Q: An arginine flanked by acidic residues stands out on a helical face of the target, a hemerythrin-like domain-containing protein from Nocardioides.

Target sequence: MERSTERDLLEELRRHRAELRESMGALEDALAAPAAADRSRWAQRVQAALSEVSGDFRAHIDITEGPRGLYGDVLRTSPRLSGAVDGLTREHALIGDQTDQLLTRLAAPDLNSDVDAVRREGTALLGRLVRHRQRGSDLVFEAYEFDIGGET

Starting nanobody: QVQLVESGGSLVQPGGSLRLSCAASGRTLSIYDVGWFRQAPGKEREFVAAISWTGSVTNYADSAKGRFTLSRDNTKNTVYLQMNSLKPDDTAVYYCAAGKNLSLLATPDAYDYWGQGTQVTVSS

Predicted complex (target, then binder):
Amino acid sequence: MERSTERDLLEELRRHRAELRESMGALEDALAAPAAADRSRWAQRVQAALSEVSGDFRAHIDITEGPRGLYGDVLRTSPRLSGAVDGLTREHALIGDQTDQLLTRLAAPDLNSDVDAVRREGTALLGRLVRHRQRGSDLVFEAYEFDIGGET
Amino acid sequence: QVQLVESGGSLVQPGGSLRLSCAASGRTLSIYDVGWFRQAPGKEREFVAAISWTGSVTNYADSAKGRFTLSRDNTKNTVYLQMNSLKPDDTAVYYCAAGKNLSLLATPDAYDYWGQGTQVTVSS
């Protein structure tokens, strides 16, 4: 039971990591796209890409922190990793809050003066996600000697 | 596979208060945005209020602003709608809904799961 359940969790995590990497890439592209000719369209595309990141990140939280999620299994088999799990869990809350705040800014009616701010905040969020995914990969390797892959 | 149950609907006098609850089972609400909608007899379902999964973003319909307050308690797996200064026009069946929406909290399409509703009646 333990070994086959573990493989199912790791395979599901691998799929969600790939989906999140794709949506992160789309957000990066949307942020970098020119805004000067049509700021409203630029903002709509960034919002759509960020919404995809948000959905993929919630799925990641479900597979990691959920009741039958990966973090529970890590703590049962490798209790010494509790500090790393706690750190990753705190990052989930911080990244979630930042994602919601940026989505709220994109919904604001007066975006003209904020294009550079949205680019800076979006780039910072992507950087946090990259580091978060690396720390997640490190946790999986430490707990299971398994290379989950899918880094930047 | 989230099951949502509303409670707290009742008969109240104009100016009164009620607190509605939306409790979930099957899965935790912590990864879901939650919206409240209402439907009066003979009318279309309308948006009332929504709260994001983190709790950091709320959205209120104009008819609810200043009178209604959303909160969530993830330890109880529940979202609350505090309704103050109730008016006869607030009479309706109130529905909660949960989703992992991609765009708008006020749009029914953002929500995948719906409760069966709780009746609120504001009358003398």
């Amino acid at each position: 039971m333990e070994r086959s359940t573990e493989r199912d969790l790791l395979e599901e995590l691998r799929r969600h990591r790939a989906e999140l990497r794709e949506s992160m890439g789309a957000l990066e592209d949307a942020l970098a796209a020119p805004a000067a000719a049509d700021r409203s369209r630029w903002a709509q595309r960034v919002q759509a890409a960020l919404s995809e990141v948000s959905g993929d990140f919630r799925a990641h939280i479900d597979i990691t922190e959920g009741p039958r999620g990966l973090y529970g299994d890590v703590l049962r088999t490798s209790p010494r990793l509790s500090g790393a799990v706690d750190g990753l869990t705190r990052e989930h809350a911080l990244i979630g809050d930042q994602t919601d705040q940026l989505l709220t800014r994109l919904a604001a009616p007066d975006l003209n003066s904020d294009v550079d701010a949205v680019r800076r905040e979006g780039t910072a969020l992507l950087g946090r996600l990259v580091r978060h995914r690396q720390r997640g990969s490190d946790l999986v390797f430490e707990a299971y000697e398994f290379d989950i892959g899918g880094e930047t | 596979q989230v099951q949502l149950v509303e409670s707290g609907g009742s008969l109240v006098q104009p100016g009164g208060s009620l607190r509605l609850s939306c409790a979930a089972s099957g899965r935790t609400l912590s990864i879901y945005d939650v919206g409240w909608f209402r439907q009066a007899p003979g009318k279309e379902r309308e948006f009332v209020a929504a709260i994001s999964w983190t709790g950091s973003v709320t959205n209120y319909a104009d008819s609810a602003k200043g009178r209604f307050t959303l909160s969530r308690d993830n330890t109880k797996n529940t979202v609350y709608l505090q309704m103050n200064s109730l008016k006869p026009d607030d009479t309706a069946v109130y529905y909660c809904a949960a989703g992992k929406n991609l765009s708008l909290l006020a749009t029914p399409d953002a929500y995948d799961y719906w409760g069966q509703g709780t009746q609120v009646t504001v009358s003398s």

How do the two meet?

A: Every structure and effect described here is computed, resting on a model's assessment of the predicted interface rather than on measurement. Numbering runs sequentially along each chain, with no antibody scheme. In the binder's CDR1, R27 and D33 form salt bridges with target D62 and R58 respectively, while I31 rests against target I61 and D62. In CDR2, S52, W53 and T54 hydrogen-bond to target D100, with binder V57 alongside. W53 also lies across target R58, I61 and G96.

Q: What does I31L+L102W+S103A do to the binder in the first round?

A: Predicted binding is stronger, making this the current lead. L31 keeps the packing against target I61 and D62 and adds a backbone hydrogen bond to R58. In CDR3, previously unengaged positions reach the target: W102 lies against its L103 and hydrogen-bonds to its T104, and A103 meets its Q47. The wider footprint probably helps, though no single edit can take the credit.

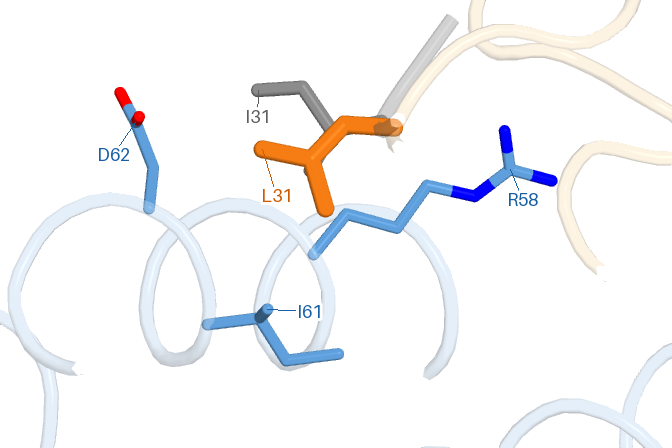
I31L beside target R58, I61 and D62, with the old side chain gray, the new one orange and target residues blue. Each close-up shows one of several predicted models, with close polar atoms joined by dashes; the text follows the consensus of the predictions, so the two can differ.

Q: What about W53E?

A: The predicted effect is strongly negative. Tryptophan covers target R58, I61 and G96 and hydrogen-bonds to D100; with glutamate, the binder cannot be placed reliably. Losing a broad ring while bringing negative charge near target D100 is a likely cause.

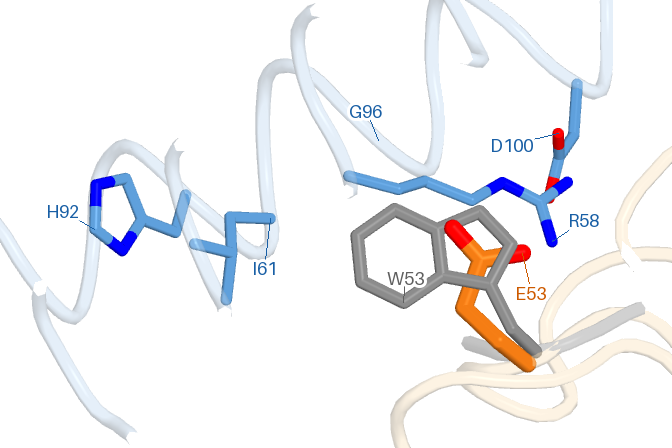
W53E laid onto the earlier pose, with target R58, I61, G96 and D100.

Q: And G99D?

A: It is expected to be a weaker binder. Either residue only grazes target R58. Binder K100 trades its packing against R58 for a backbone hydrogen bond, W102 gains contact with target D100, and A103 leaves target Q47. An extra acid may suit this acidic face poorly.

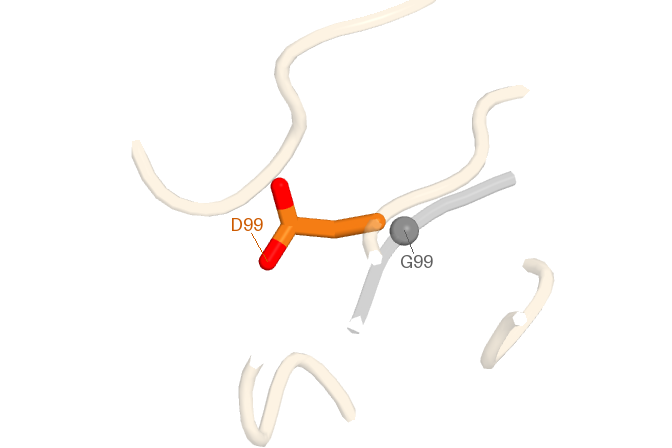
G99D, with no target residue near enough to draw.

Q: How does G99R compare with the current lead?

A: Predicted binding is essentially unchanged, and the edit is not kept. R99 also just skims target R58, while binder K100 gains a salt bridge to target D62. The same packing is lost as with G99D, so charge may account for the difference between them.

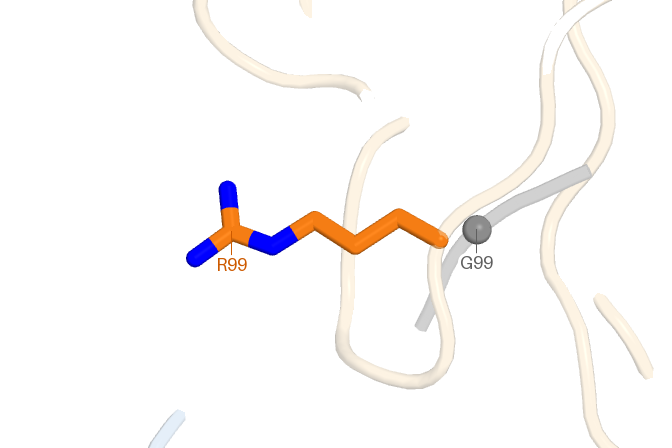
G99R, with no target residue within drawing range.

Q: What comes of V57N+K100L?

A: The predicted effect is large and positive, and this becomes the current lead. Where valine only leans on target D100, Q101 and T104, N57 hydrogen-bonds to T104 and the backbone of D100. Binder L100 keeps the packing against target R58 and adds a backbone hydrogen bond to it. Binder A103 gains one to target S51, and T54 gives up target D97 for packing against D100. An amide plausibly suits that polar patch, and leucine removes a positive charge beside the arginine, but their shares are not separated.

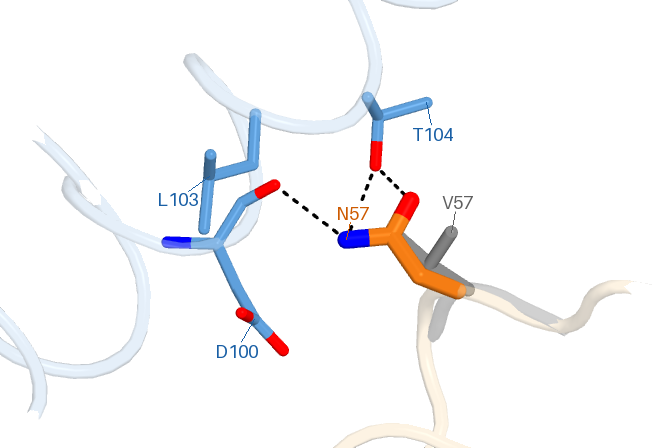
V57N with target D100, L103 and T104, the old binder laid onto the new pose.

Q: What happens with Y32G+W102F?

A: Predicted binding is much weaker. The binder adopts a different pose: position 102 leaves target L103 for a patch including E28, L126 and V130, and position 32 moves from the fringe of target R58 to that of V130. Either larger ring may help support the original arrangement.

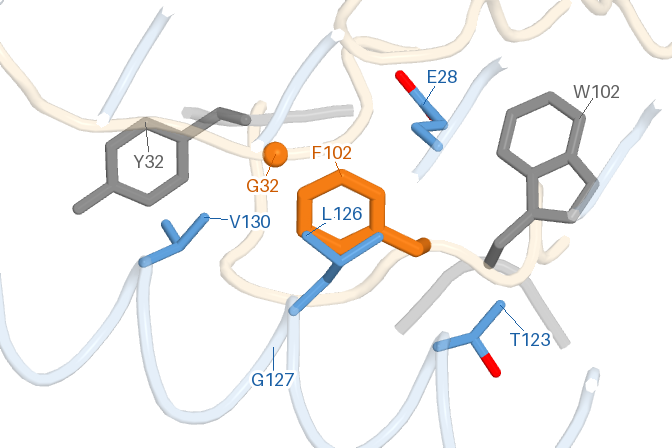
W102F and Y32G with target E28, T123, L126, G127 and V130, the old binder laid onto the new pose.

Q: How does N57V+G99S+N101L fare?

A: This is expected to be a far weaker binder. V57 still touches target D100 and T104 but loses the hydrogen bonds, and L101 loses the one N101 makes to target E52. S99, like glycine, hardly reaches target R58. Replacing polar partners with hydrocarbon probably explains much of the drop.

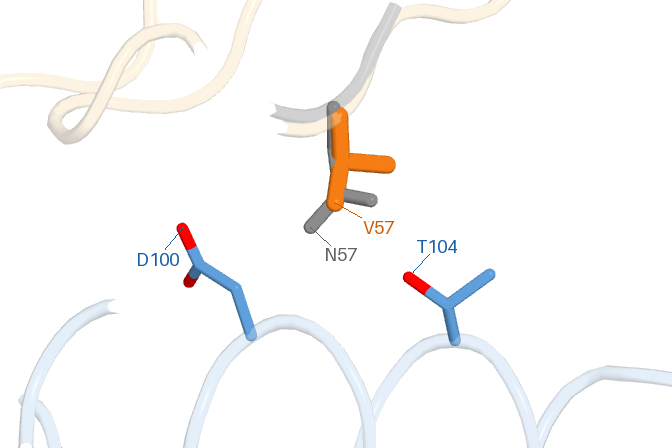
N57V with target D100 and T104, the old binder laid onto the new pose.

Q: And L31Y+S56M+W102H?

A: The predicted effect is sharply negative. No dependable pose emerges, so there are no new contacts to read. In the current lead, L31 fits against target I61 and D62, W102 meets target L103, and S56 is peripheral. Any of the edits could be responsible.

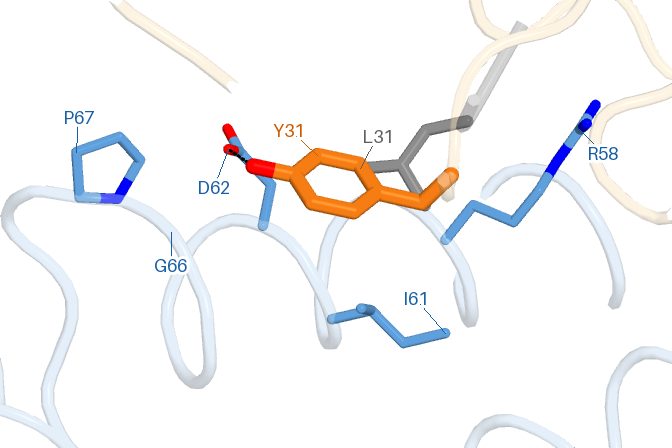
L31Y with target R58, I61, D62, G66 and P67.

Q: What does S52K+S56T+L100A do?

A: It leaves predicted binding far weaker. K52 replaces serine's hydrogen bond to target D100 with a salt bridge, but the pose shifts, and binder T54 loses D100 while W53 loses target I61. A100 moves its backbone hydrogen bond from target R58 to S54, and T56 has no lasting contact. The new charge pair apparently cannot offset the disruption around it.

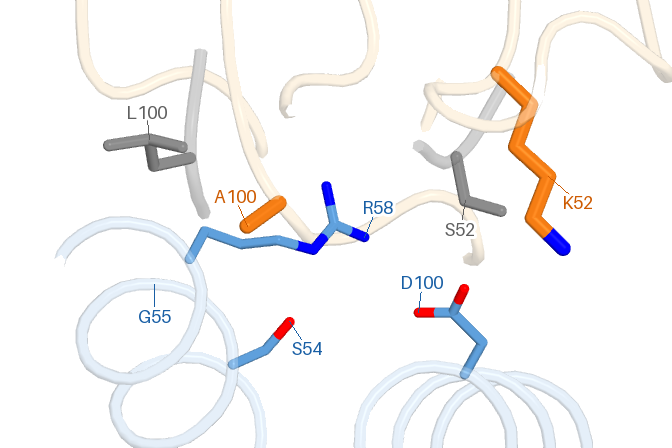
L100A and S52K with target S54, G55, R58 and D100.

Q: What about G55N alone?

A: Predicted binding is much weaker. Neither residue steadily touches the target, yet binder N57 loses its hydrogen bond to the backbone of target D100, and A103 loses its bond to target S51. Glycine may allow a loop shape that positions its neighbours.

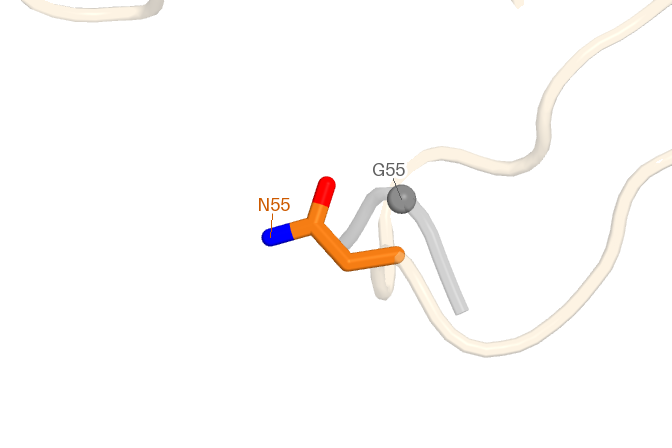
G55N, the old binder laid onto the new pose, with no target residue close enough to show.

Q: How does the round with L31F+Y32N+L100I go?

A: The variant is expected to be a much weaker binder. In the current lead, L31 and L100 make backbone hydrogen bonds to target R58, with Y32 at its edge. The variant's placement is too uncertain for contacts to explain the result.

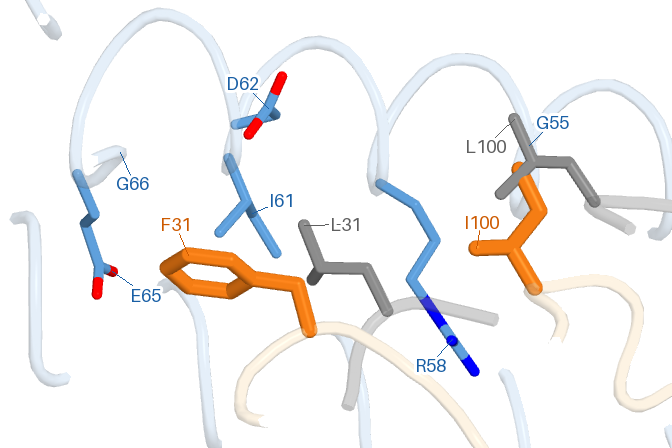
L31F and L100I with target G55, R58, I61 and D62.

Q: And N101K?

A: The predicted effect is negative. Asparagine hydrogen-bonds to target E52, whereas lysine only brushes target S51 and E52, forming no salt bridge. Fit seems to matter more here than opposite charge.

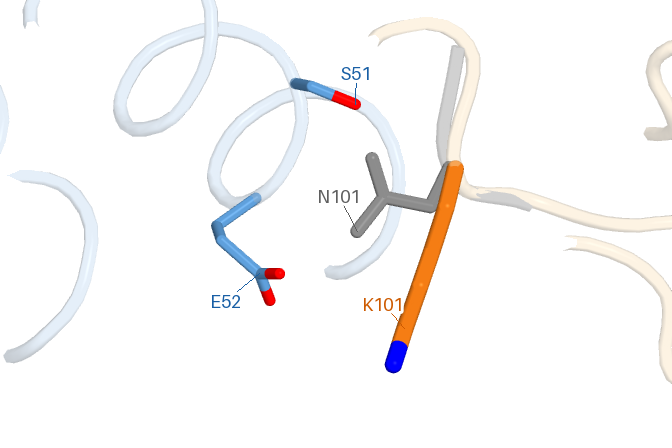
N101K beside target S51 and E52.

Q: What follows from G55Y+G99Y+L100M?

A: Predicted binding is far weaker, and no credible pose is found. Glycines with little or no target contact become bulky rings, and the leucine against target R58 is replaced. Distorted loops are possible, but the cause is unresolved.

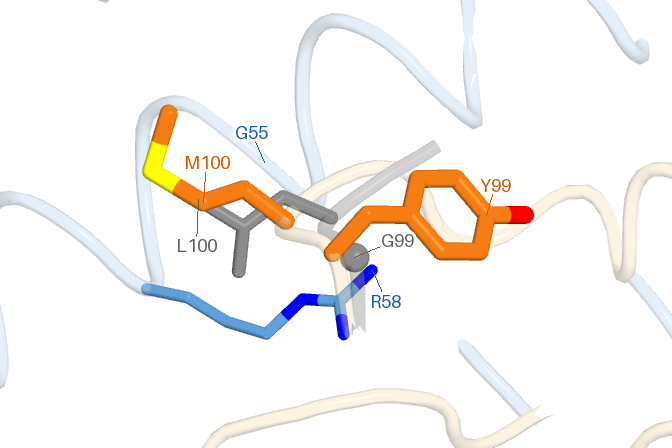
L100M and G99Y laid onto the earlier pose, with target G55 and R58.

Q: What about Y32K+S52N?

A: It is expected to be a weaker binder. Position 32 stays marginal to target R58, while N52 hydrogen-bonds to target D97 as well as D100. However, the pose shifts: binder R27 loses its salt bridge to target D62, T54 swaps target D100 for D97, and binder D33 approaches the like-charged D100. Those costs may outweigh the added bonding.

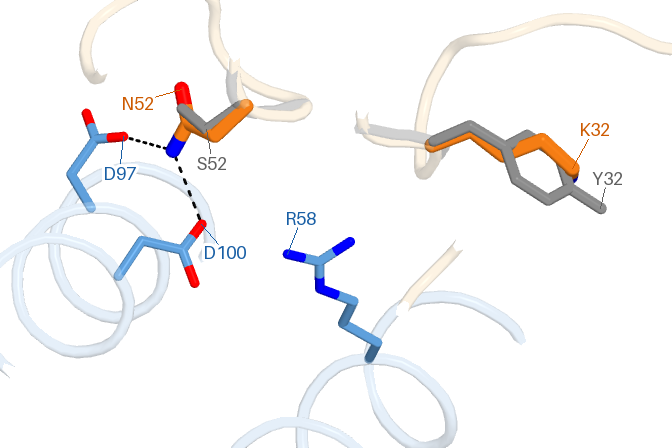
S52N and Y32K with target R58, D97 and D100, the old binder laid onto the new pose.

Q: How does N57V+A110S turn out?

A: The predicted effect is strongly negative. Valine touches target D100 but lacks asparagine's hydrogen bonds to that residue's backbone and to target T104. Position 110 has no steady contact either way, so N57V is the likelier cause, though it is not isolated.

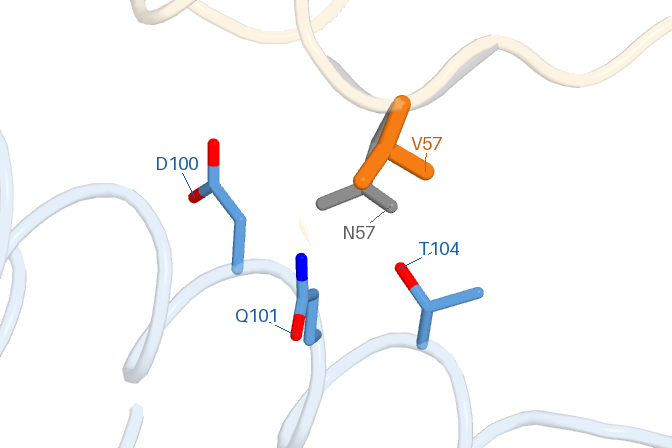
N57V with target D100, Q101 and T104, the old binder laid onto the new pose.

Q: And T54K?

A: Predicted binding is stronger, and the edit joins the current lead. Threonine hydrogen-bonds to target D100; lysine instead lies along target G96, D97 and D100 and forms a salt bridge with D97. Binder S56 also gains backbone hydrogen bonds to target D100 and T104. A long, positive side chain appears well matched to this acidic stretch of helix.

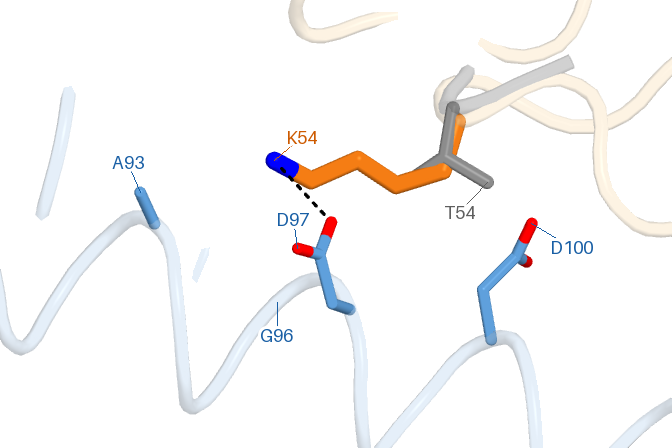
T54K with target A93, G96, D97 and D100.

Q: What does Y32V+D33S do?

A: A far weaker binder is expected, with no trustworthy pose. Y32 scarcely contacts target R58, but D33 forms a salt bridge with it that serine cannot make. That loss is a plausible cause, though the tyrosine may also support the loop.

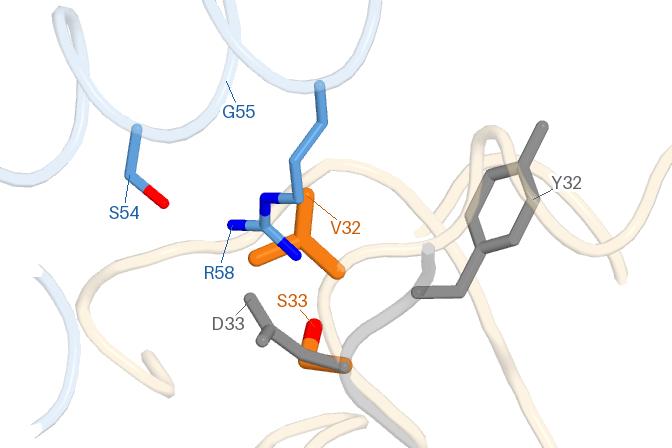
Y32V and D33S laid onto the earlier pose, with target S54, G55 and R58.

Q: What about L31F+S52Y+N101Y?

A: Predicted binding is much weaker. F31 stays against target I61 and D62 but lacks the backbone hydrogen bond to R58. Y52 hydrogen-bonds to target S54 instead of D100, and Y101 to target D56 instead of E52. Binder S56 loses its hold on target D100 and T104. The rings find contacts, but may displace better-fitting ones.

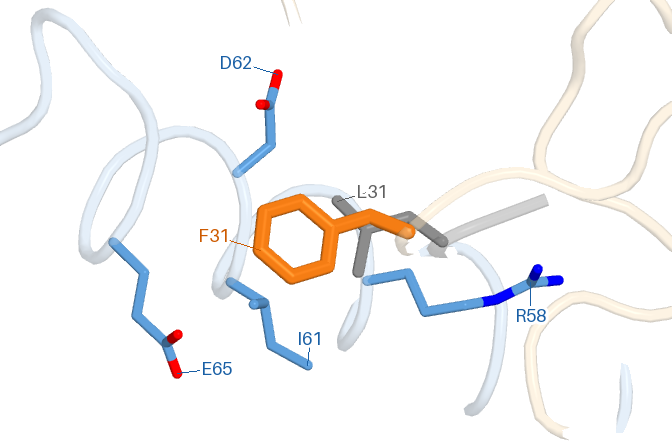
L31F with target R58, I61, D62 and E65.

Q: Which design comes out best overall?

A: The one carrying I31L+T54K+V57N+K100L+L102W+S103A. It is expected to be a far stronger binder than the start, and its interface is predicted with confidence.

Final sequence: QVQLVESGGSLVQPGGSLRLSCAASGRTLSLYDVGWFRQAPGKEREFVAAISWKGSNTNYADSAKGRFTLSRDNTKNTVYLQMNSLKPDDTAVYYCAAGLNWALLATPDAYDYWGQGTQVTVSS

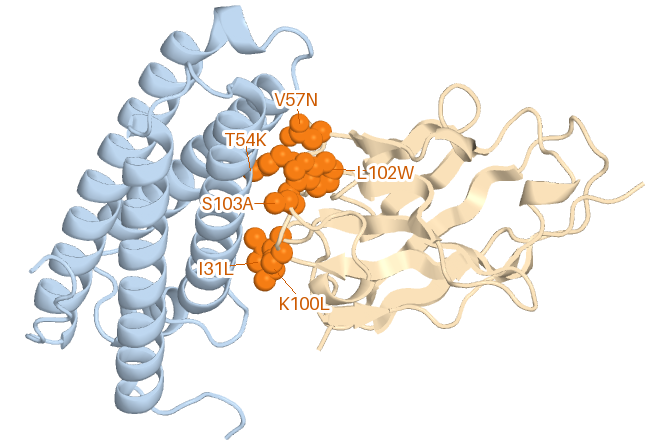
The whole final complex, target pale blue and binder pale orange, with side chains that differ from the start as orange spheres.

Q: So what does this target want from a binder?

A: The predictions favor surrounding target R58 with an acid at binder position 33 and nonpolar bulk from W53 and L100, while binder L31 covers target I61 and D62 and binder R27 pairs with D62. Along the target helix from D97 to T104, they favor a positive K54 and compact hydrogen-bonding residues at S52, S56 and N57. In CDR3, they favor an amide at 101 for target E52, tryptophan at 102 for target L103, and a small alanine at 103 near target Q47, A48 and S51. Single edits support W53, K54, G55 and N101; the other preferences rest on contacts or combined edits.

The predictions disfavor acids at binder positions 53 and 99, replacing G55, and lysine at 101. Combinations that enlarge L31 or S52, replace Y32, or return N57 to valine also fare poorly. Added charge or bulk seems to help only where the surrounding contacts can accommodate it.